# Nanobody binding to a DUF2087 domain-containing protein

The target was a DUF2087 domain-containing protein from Eubacteriales, and the sequence used may represent a single domain of it. The binding site was mostly loop, with contributions from a helix and a strand.

Target sequence: MDLKSELRNYLDDEGRLKLYPSKKKYKILSLMFFASKFEKGVSYTEKEVNEILDKAHTFNDRCLIRRELFNKGFLGRLDDCSKYWLEEKQPELNDFKLD

Starting nanobody (VHH): QVQLVETGGGLVQAGGSLRLSCAASGRSISKLNVAWFRQAPGTEREFVALIFRSDRTLYADSVKGRFVISRDNDKNMAYLQMNSLKSEDTAIYYCGAIEMIPPSEIYKASGYKYWGQGTQVTVSS

Modelled complex:
């Protein structure tokens, strides 16, 4: 799957996400796009997650993206949010019911 | 418990090549970030290269274009192919590994948990 092609209407000329889509398919693709900015085997602080997300989008809503990445199973975290990591098994589009 | 054993060091003339090997045991190398560091006498251990669990790689500027890090998950081995060797590359080379690494620790020896004994590389002019 080519995320850049699928998200072309949502990305600016610098490859940053311009808005968080309303349609569920494109929300999931956007989360896959954000997850691609993280490295497996790396443990991140919340500040480091925020810095990565800030560089990848333009609508100034890092908290939404971070929460969605966790809730949808892309990132794991400690209960106190002191560390985040990319989950070993990444969700795929067909893991979600697309209405 | 992870054990790492380096092999492949030796004496080589400038411009030559060597391939270092890092045999892992106790855990699948696919679960590890694996790095090579080196240490010349009187210096601190210096970052050389890293292969992430994802197979993405990073190199020190001093070795870019000359060294290639790789791994073979089936053989539980990591490798460092060293080409166009210079006298400045003379050092003990160490294989280091860790399951999860903070970004601030990637280039530091203190960021890695498991270490081999090291293998000497000597580049003669």
């Amino acid at each position: 799957m080519d995320l850049k092609s699928e998200l072309r209407n949502y990305l600016d000329d610098e490859g940053r996400l311009k808005l968080y889509p309303s349609k569920k398919k494109y929300k999931i693709l956007s989360l896959m796009f954000f997850a691609s900015k993280f490295e497996k085997g790396v443990s991140y602080t919340e500040k480091e997650v925020n810095e990565i997300l800030d560089k990848a989008h333009t609508f100034n809503d890092r908290c939404l993206i971070r929460r969605e990445l966790f809730n949808k199973g892309f990132l794991g975290r400690l209960d106190d949010c002191s560390k985040y990591w990319l989950e070993e098994k990444q969700p795929e589009l067909n893991d979600f019911k697309l209405d | 418990q992870v054990q790492l054993v380096e092999t492949g060091g030796g004496l080589v003339q400038a411009g030559g090549s060597l391939r270092l090997s890092c045999a892992a045991s106790g855990r699948s190398i696919s679960k590890l970030n694996v790095a090579w560091f080196r240490q010349a006498p009187g210096t601190e251990r210096e970052f050389v290269a890293l292969i992430f669990r994802s197979d993405r790689t990073l190199y020190a500027d001093s070795v870019k274009g000359r060294f290639v890090i790789s791994r073979d998950n089936d053989k539980n081995m990591a490798y460092l192919q060293m080409n166009s060797l210079k006298s400045e590359d003379t050092a003990i080379y160490y294989c280091g590994a860790i399951e999860m690494i903070p970004p601030s620790e990637i280039y530091k020896a203190s960021g890695y948990k498991y270490w081999g004994q090291g293998t000497q590389v000597t580049v003669s002019s």

All structures and binding effects described here came from computation, and none was measured. Residues are numbered sequentially along each chain, without an antibody numbering scheme.

The site centered on the target loop from Glu39 to Tyr44, together with Glu48 in a helix, Trp85 in a strand and Glu88 in another loop. In the starting binder, Asn33 of CDR1 lay against target Gly41 and hydrogen-bonded to its backbone. In CDR2, Phe52 rested on target Glu39 and Val42, while Arg53 touched Gly41 and formed a salt bridge with Glu88. Target Glu39 also took a hydrogen bond from binder Ser54 and a salt bridge from binder Arg56, which lay against it.

In CDR3, Met100 covered target Gly41, Val42, Ser43 and Trp85. Binder Ile101 hydrogen-bonded backbone to backbone with target Gly41 and Ser43, and binder Pro103 sat against target Val42, Tyr44 and Glu48. Each variant was made by changing the binder in the running best, which at first was this starting design.

## CDR1 and CDR2 against the target loop

The first variant had leucine in place of Phe52, and the modeled complex suggested that this loosened binding. Phenylalanine had reached both Glu39 and Val42 of the target, whereas leucine reached only Glu39. The smaller side chain was still hydrophobic, but it probably could not cover the valine as the broad aromatic ring had.

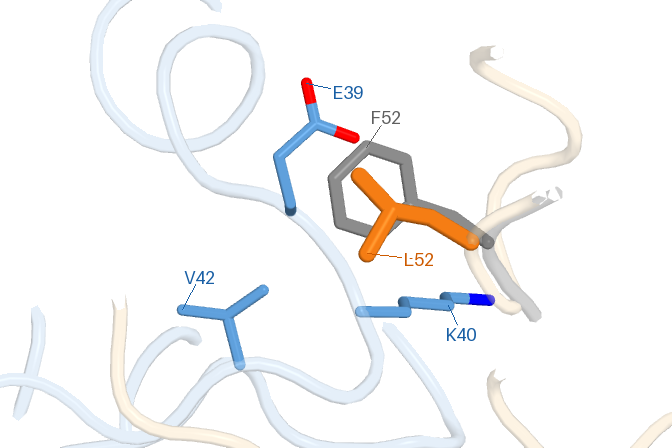
Leucine in place of binder Phe52 near target Glu39, Lys40 and Val42, with the old side chain gray, the new one orange and target residues blue. Each close-up shows one of several predicted models, with close polar atoms joined by dashes; only those that persist from model to model count as bonds in the text.

The change to isoleucine in place of Asn33 was predicted to help binding. Isoleucine stayed against target Gly41 but gave up the hydrogen bond to its backbone. Elsewhere, binder Arg53 moved from target Gly41 to Lys40, despite their like charges, and binder Arg56 no longer lay against Glu39, though their salt bridge remained. Glycine leaves its backbone exposed, and a nonpolar cover may have suited that surface better than an amide that must shed water to bind. This variant became the running best.

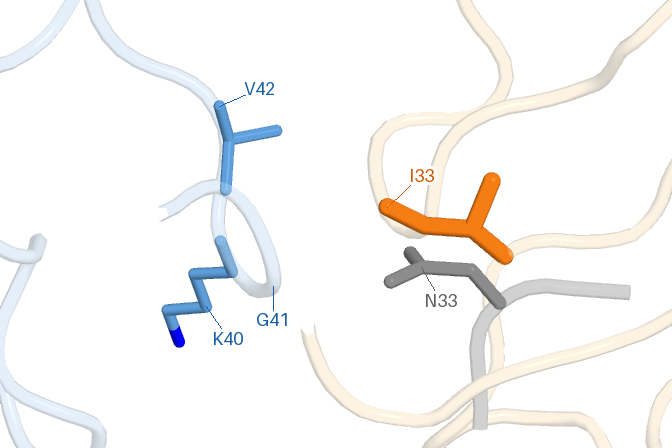
Isoleucine in place of binder Asn33, with target Lys40, Gly41 and Val42.

With serine in place of both Arg53 and Arg56, the prediction was for much weaker binding. Ser53 lost the salt bridge to target Glu88 and only grazed Lys40, while Ser56 offered target Glu39 a hydrogen bond instead of a salt bridge. Short, neutral side chains were probably poor partners for these glutamates, although the cost could not be divided between the changes.

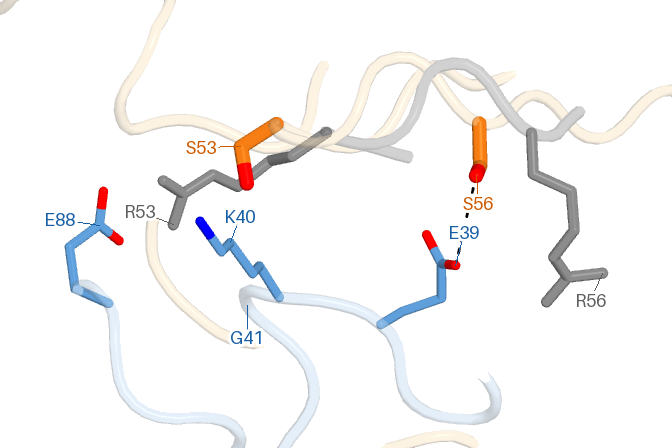
Serine in place of binder Arg53 and Arg56, with target Glu39, Lys40, Gly41 and Glu88.

Serine in place of Phe52 was expected to leave the binder holding the target far less tightly. The variant could not be placed on the target with confidence, so its contacts were unknown. Taken with the leucine result, this suggested that the surface of target Glu39 and Val42 needed a large nonpolar partner.

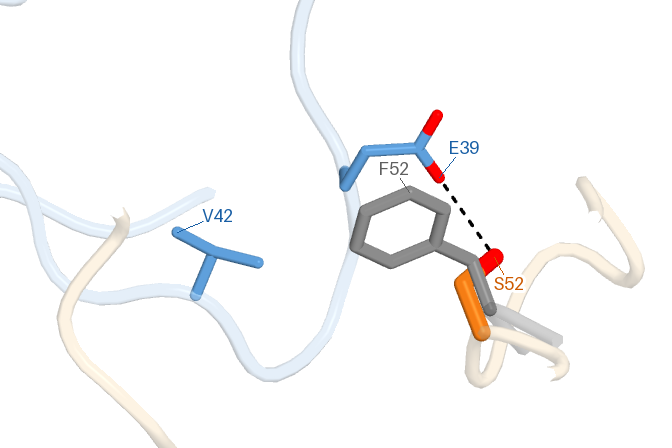
Serine in place of binder Phe52, with target Glu39 and Val42.

## Around target Gly41 and Glu88

For tyrosine in place of Met100 in CDR3, the modeled complex suggested much looser binding than in the running best. Methionine had lain along target Gly41, Val42 and Ser43, and tyrosine kept only Gly41. Binder Arg56 settled back against target Glu39, and the charge of binder Arg53 was no longer close to that of Lys40. A rigid, bulky ring may have fitted this stretch of loop less well than a flexible chain.

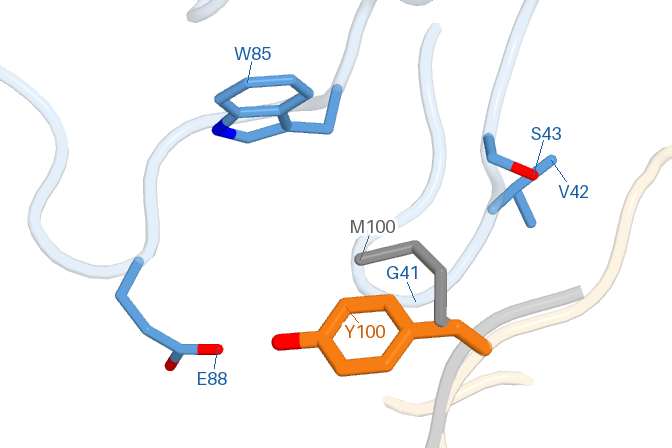
Tyrosine in place of binder Met100, with target Gly41, Val42, Ser43, Trp85 and Glu88.

Glutamine in place of Ile33, together with histidine in place of Arg53, was predicted to hurt binding. Gln33 still touched target Gly41. His53 lay against target Lys40 and Glu88, with a hydrogen bond to Glu88 replacing the salt bridge. Binder Lys31 also lost the salt bridge it made to Glu88 in the running best, while binder Arg56 and Met100 gained contact with target Glu39 and Trp85, respectively. Poorer charge pairing at Glu88 was a plausible cause, but so was the return of a polar side chain at position 33.

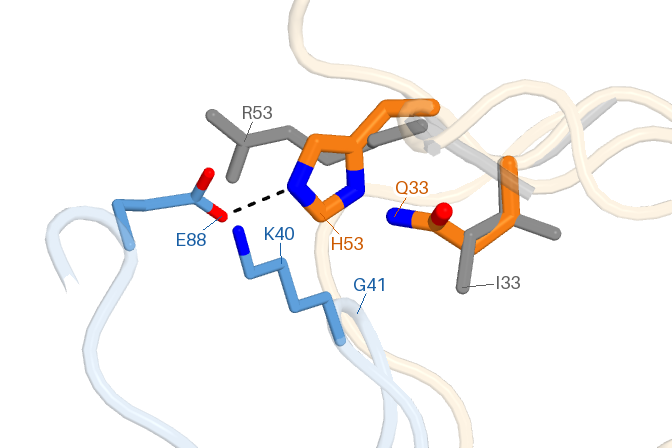
Glutamine in place of binder Ile33 and histidine in place of Arg53, with target Lys40, Gly41 and Glu88 and the old binder laid onto the new pose.

Lysine in place of Arg53 and leucine in place of Met100 would, on this prediction, make binding much weaker. No reliable arrangement of the complex emerged to show what became of the arginine's bridge to target Glu88 or the methionine's contacts from Gly41 to Ser43. Keeping a positive charge at one position and a hydrophobic chain at the other was apparently not enough, though either change could have been responsible.

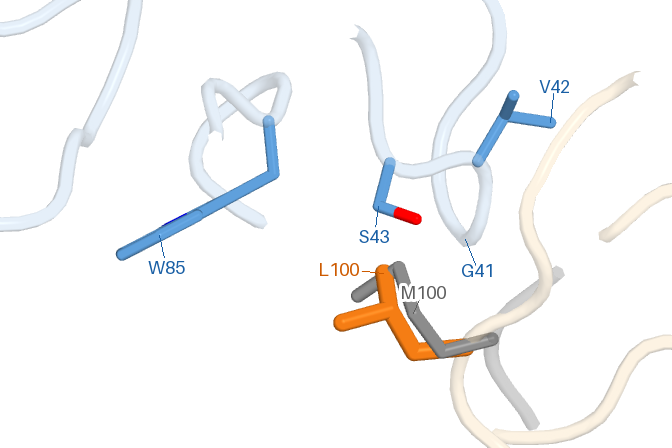
Leucine in place of binder Met100, with target Gly41, Val42, Ser43 and Trp85.

## The CDR2 loop and its acidic partners

Glycine in place of Asp55 and alanine in place of Thr57 were expected to leave the binder attached more tightly. Neither position made a lasting contact with the target before or after, so the contacts did not explain the gain. Removing a negative charge may have helped CDR2 approach an acidic site, or glycine may have eased the loop's turn, but neither change was tested alone. Both joined Ile33 in the running best.

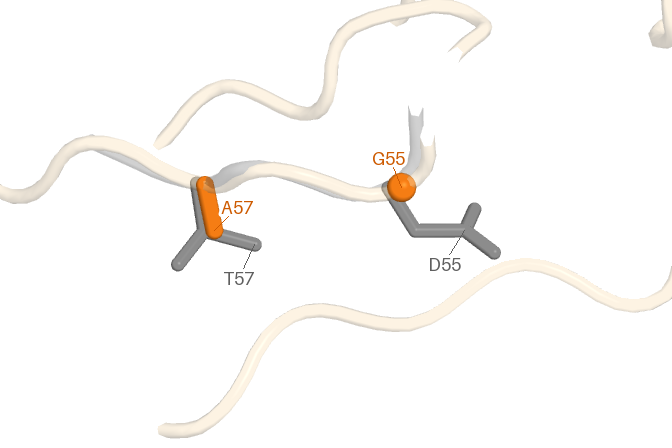
Glycine in place of binder Asp55 and alanine in place of Thr57, with no target residue near enough to be drawn.

With tyrosine in place of both Arg53 and Arg56, modeling suggested much looser binding. The arginines had paired with target Glu88 and Glu39, and the variant's position on the target was too uncertain to assign new contacts. Large aromatic residues had now fared as small serines had, which pointed to a need for positive charge in this part of CDR2.

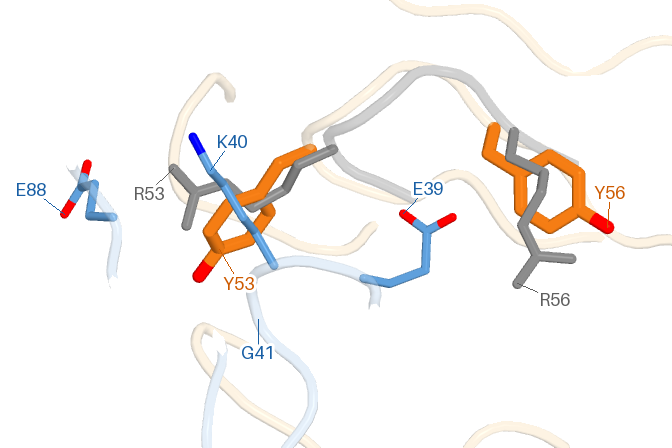
Tyrosine in place of binder Arg53 and Arg56, with target Glu39, Lys40, Gly41 and Glu88.

## Along the target loop from Glu39 to Ser43

The change to leucine in place of Pro102 in CDR3 was predicted to hurt binding severely. Both residues only brushed target Ser43, so direct contact offered no explanation. Proline restricts the backbone, and here it may have held the neighboring binder Ile101 in position for its hydrogen bonds to the target loop.

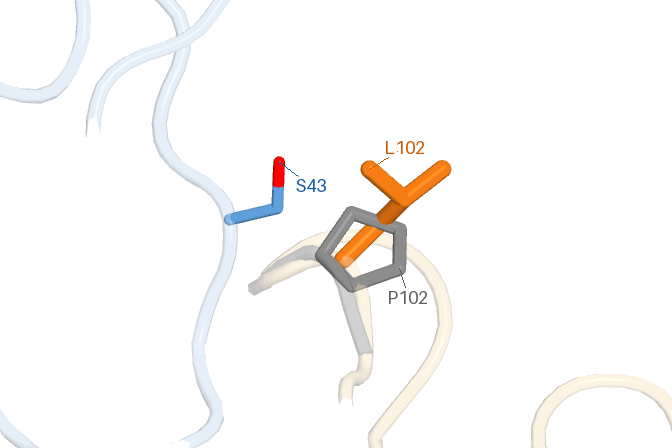
Leucine in place of binder Pro102, with target Ser43.

Tyrosine in place of Arg56 alone would, by the prediction, make binding weaker. The salt bridge to target Glu39 gave way to a glancing contact, consistent with a useful charge pair having been lost. The penalty was smaller than when both arginines became tyrosine, which implied that binder Arg53 made a contribution of its own.

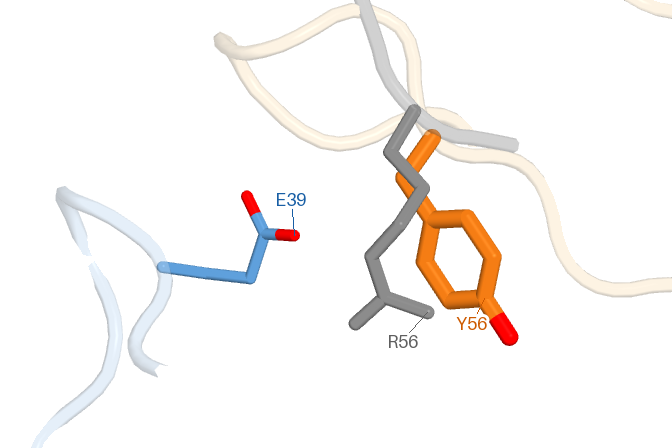
Tyrosine in place of binder Arg56, with target Glu39.

Asparagine in place of Met100 and leucine in place of Ile101 were expected to leave the binder far less tightly bound. The original residues had covered target Gly41 to Ser43 and paired with the backbone there, but the variant yielded no dependable model of the complex. A short polar residue at 100 may have suited that surface poorly, or losing isoleucine's branch next to the backbone may have relaxed the extended shape at 101. The effects could not be separated.

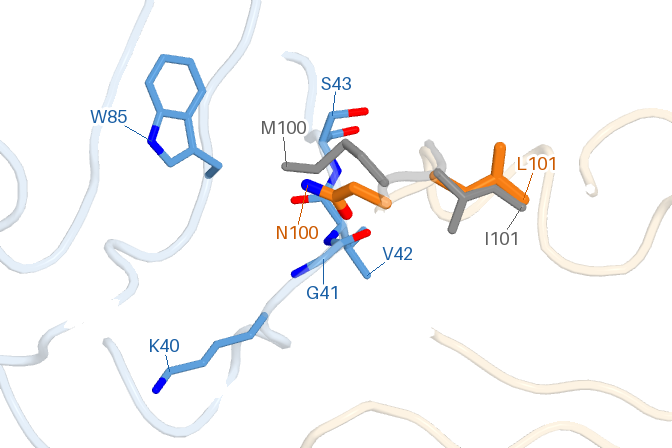
Asparagine in place of binder Met100 and leucine in place of Ile101, laid onto the earlier design's pose, with target Lys40, Gly41, Val42, Ser43 and Trp85.

For isoleucine in place of Met100, the modeled complex suggested about the same binding as the running best. Isoleucine only skimmed target Gly41 and Ser43 and no longer met Val42. Methionine's fuller contact therefore seemed dispensable, and the earlier tyrosine result more likely reflected bulk or polarity than lost contact alone. Met100 was retained.

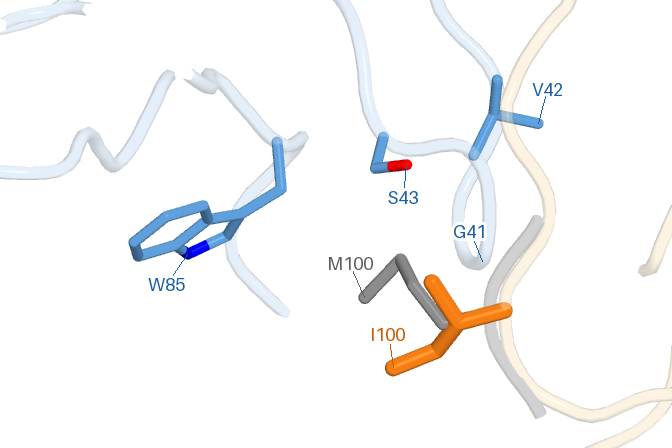
Isoleucine in place of binder Met100, with target Gly41, Val42, Ser43 and Trp85.

The change to leucine in place of Arg56 was computed to hurt binding greatly. Like tyrosine, leucine hardly reached target Glu39 and could not form the salt bridge. The contacts did not show why it cost more than tyrosine, though a wholly nonpolar side chain may be a poorer neighbor for a carboxylate.

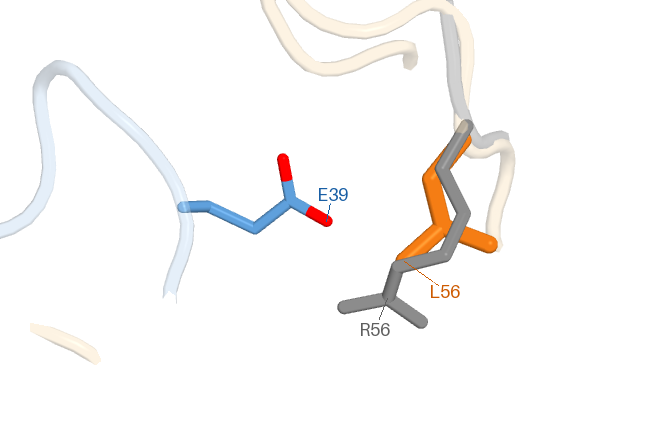
Leucine in place of binder Arg56, with target Glu39.

Methionine in place of Phe52 and glutamate in place of Pro102 would, on this prediction, make binding much weaker. The binder shifted on the target. Met52 kept target Glu39 but lost Val42, as leucine had, and Glu102 made only the faint contact with target Ser43 that proline had made. Losing the aromatic ring and losing the backbone restraint could each have contributed.

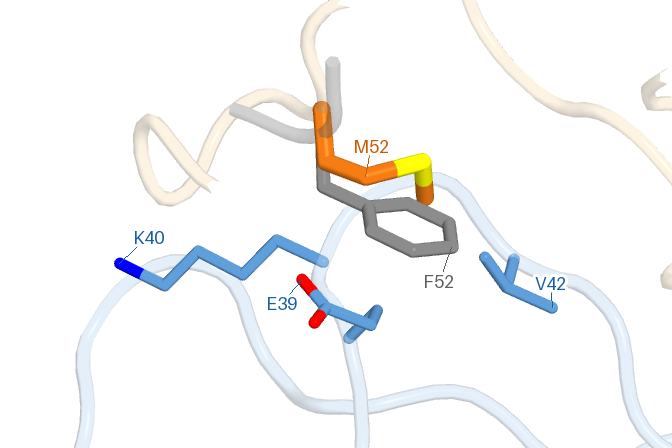
Methionine in place of binder Phe52, with target Glu39, Lys40 and Val42.

## The flanks at target Glu88 and Tyr44

Serine in place of Lys31 in CDR1 was expected to leave the binder holding on about as tightly as before. The salt bridge to target Glu88 disappeared, and serine found no consistent partner. That bridge may have added little because binder Arg53 already paired with the same glutamate. The running best kept Lys31.

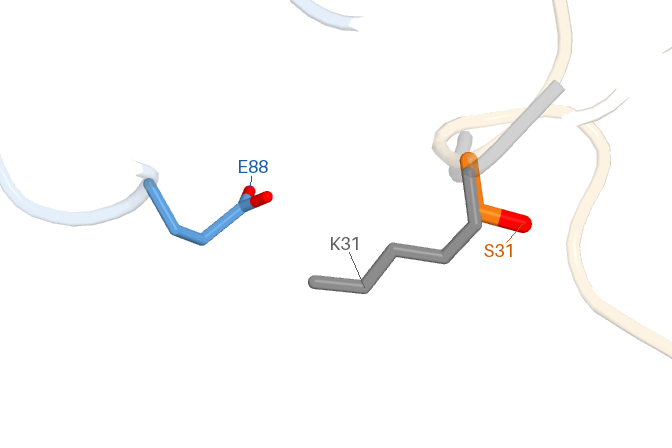
Serine in place of binder Lys31, with target Glu88.

With leucine in place of Pro103 in CDR3, the modeled complex suggested tighter binding. Leucine preserved the contacts with target Val42, Tyr44 and Glu48 and added a backbone-to-backbone hydrogen bond with Ser43. Proline has no backbone NH to donate, so replacing it probably extended the pairing begun by binder Ile101 while keeping a nonpolar side chain on the same patch. The change was carried forward.

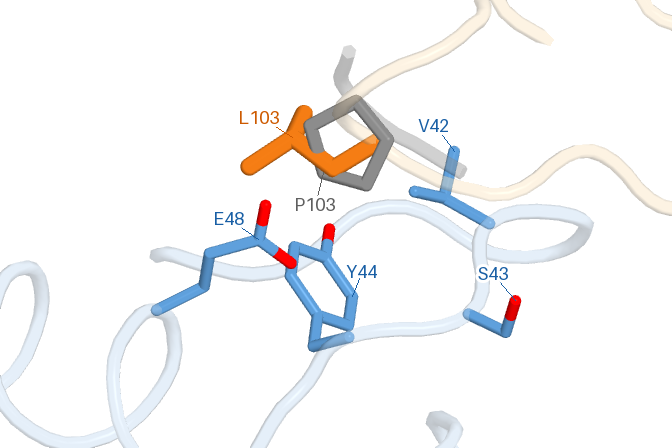
Leucine in place of binder Pro103, with target Val42, Ser43, Tyr44 and Glu48.

## The interface as a whole

The best design overall had isoleucine in place of Asn33, glycine in place of Asp55, alanine in place of Thr57 and leucine in place of Pro103. It was predicted to bind far better than the starting nanobody, and its interface was modeled with confidence.

Final sequence: QVQLVETGGGLVQAGGSLRLSCAASGRSISKLIVAWFRQAPGTEREFVALIFRSGRALYADSVKGRFVISRDNDKNMAYLQMNSLKSEDTAIYYCGAIEMIPLSEIYKASGYKYWGQGTQVTVSS

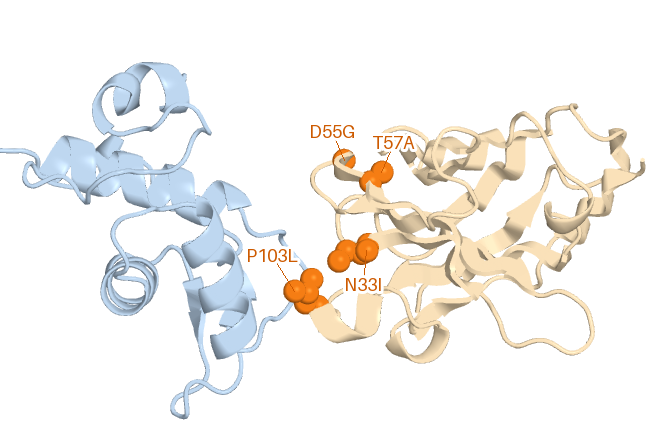
The whole final complex, with the target pale blue, the binder pale orange and the side chains that differ from the start as orange spheres.

The predictions favored a binder that paired its CDR3 backbone with target Gly41 and Ser43, through Ile101 and a nonpolar residue with a free backbone NH at 103. Around that pairing they favored nonpolar cover: isoleucine at 33 over target Gly41, phenylalanine at 52 across Glu39 and Val42, and methionine or isoleucine at 100. The target's Glu88 and Glu39 were best served by arginines at binder positions 53 and 56. Binder Ser54 also hydrogen-bonded to Glu39 but was never varied, and Lys31 appeared optional. Away from direct contact, Gly55 and Ala57 were favored as a pair.

The predictions argued against smaller side chains at binder position 52, uncharged replacements for the CDR2 arginines, tyrosine at 100 and the loss of Pro102. The adjacent prolines called for different treatment: the one at 102 seemed to support the loop's shape, while the one at 103 stood where the target offered a backbone hydrogen bond.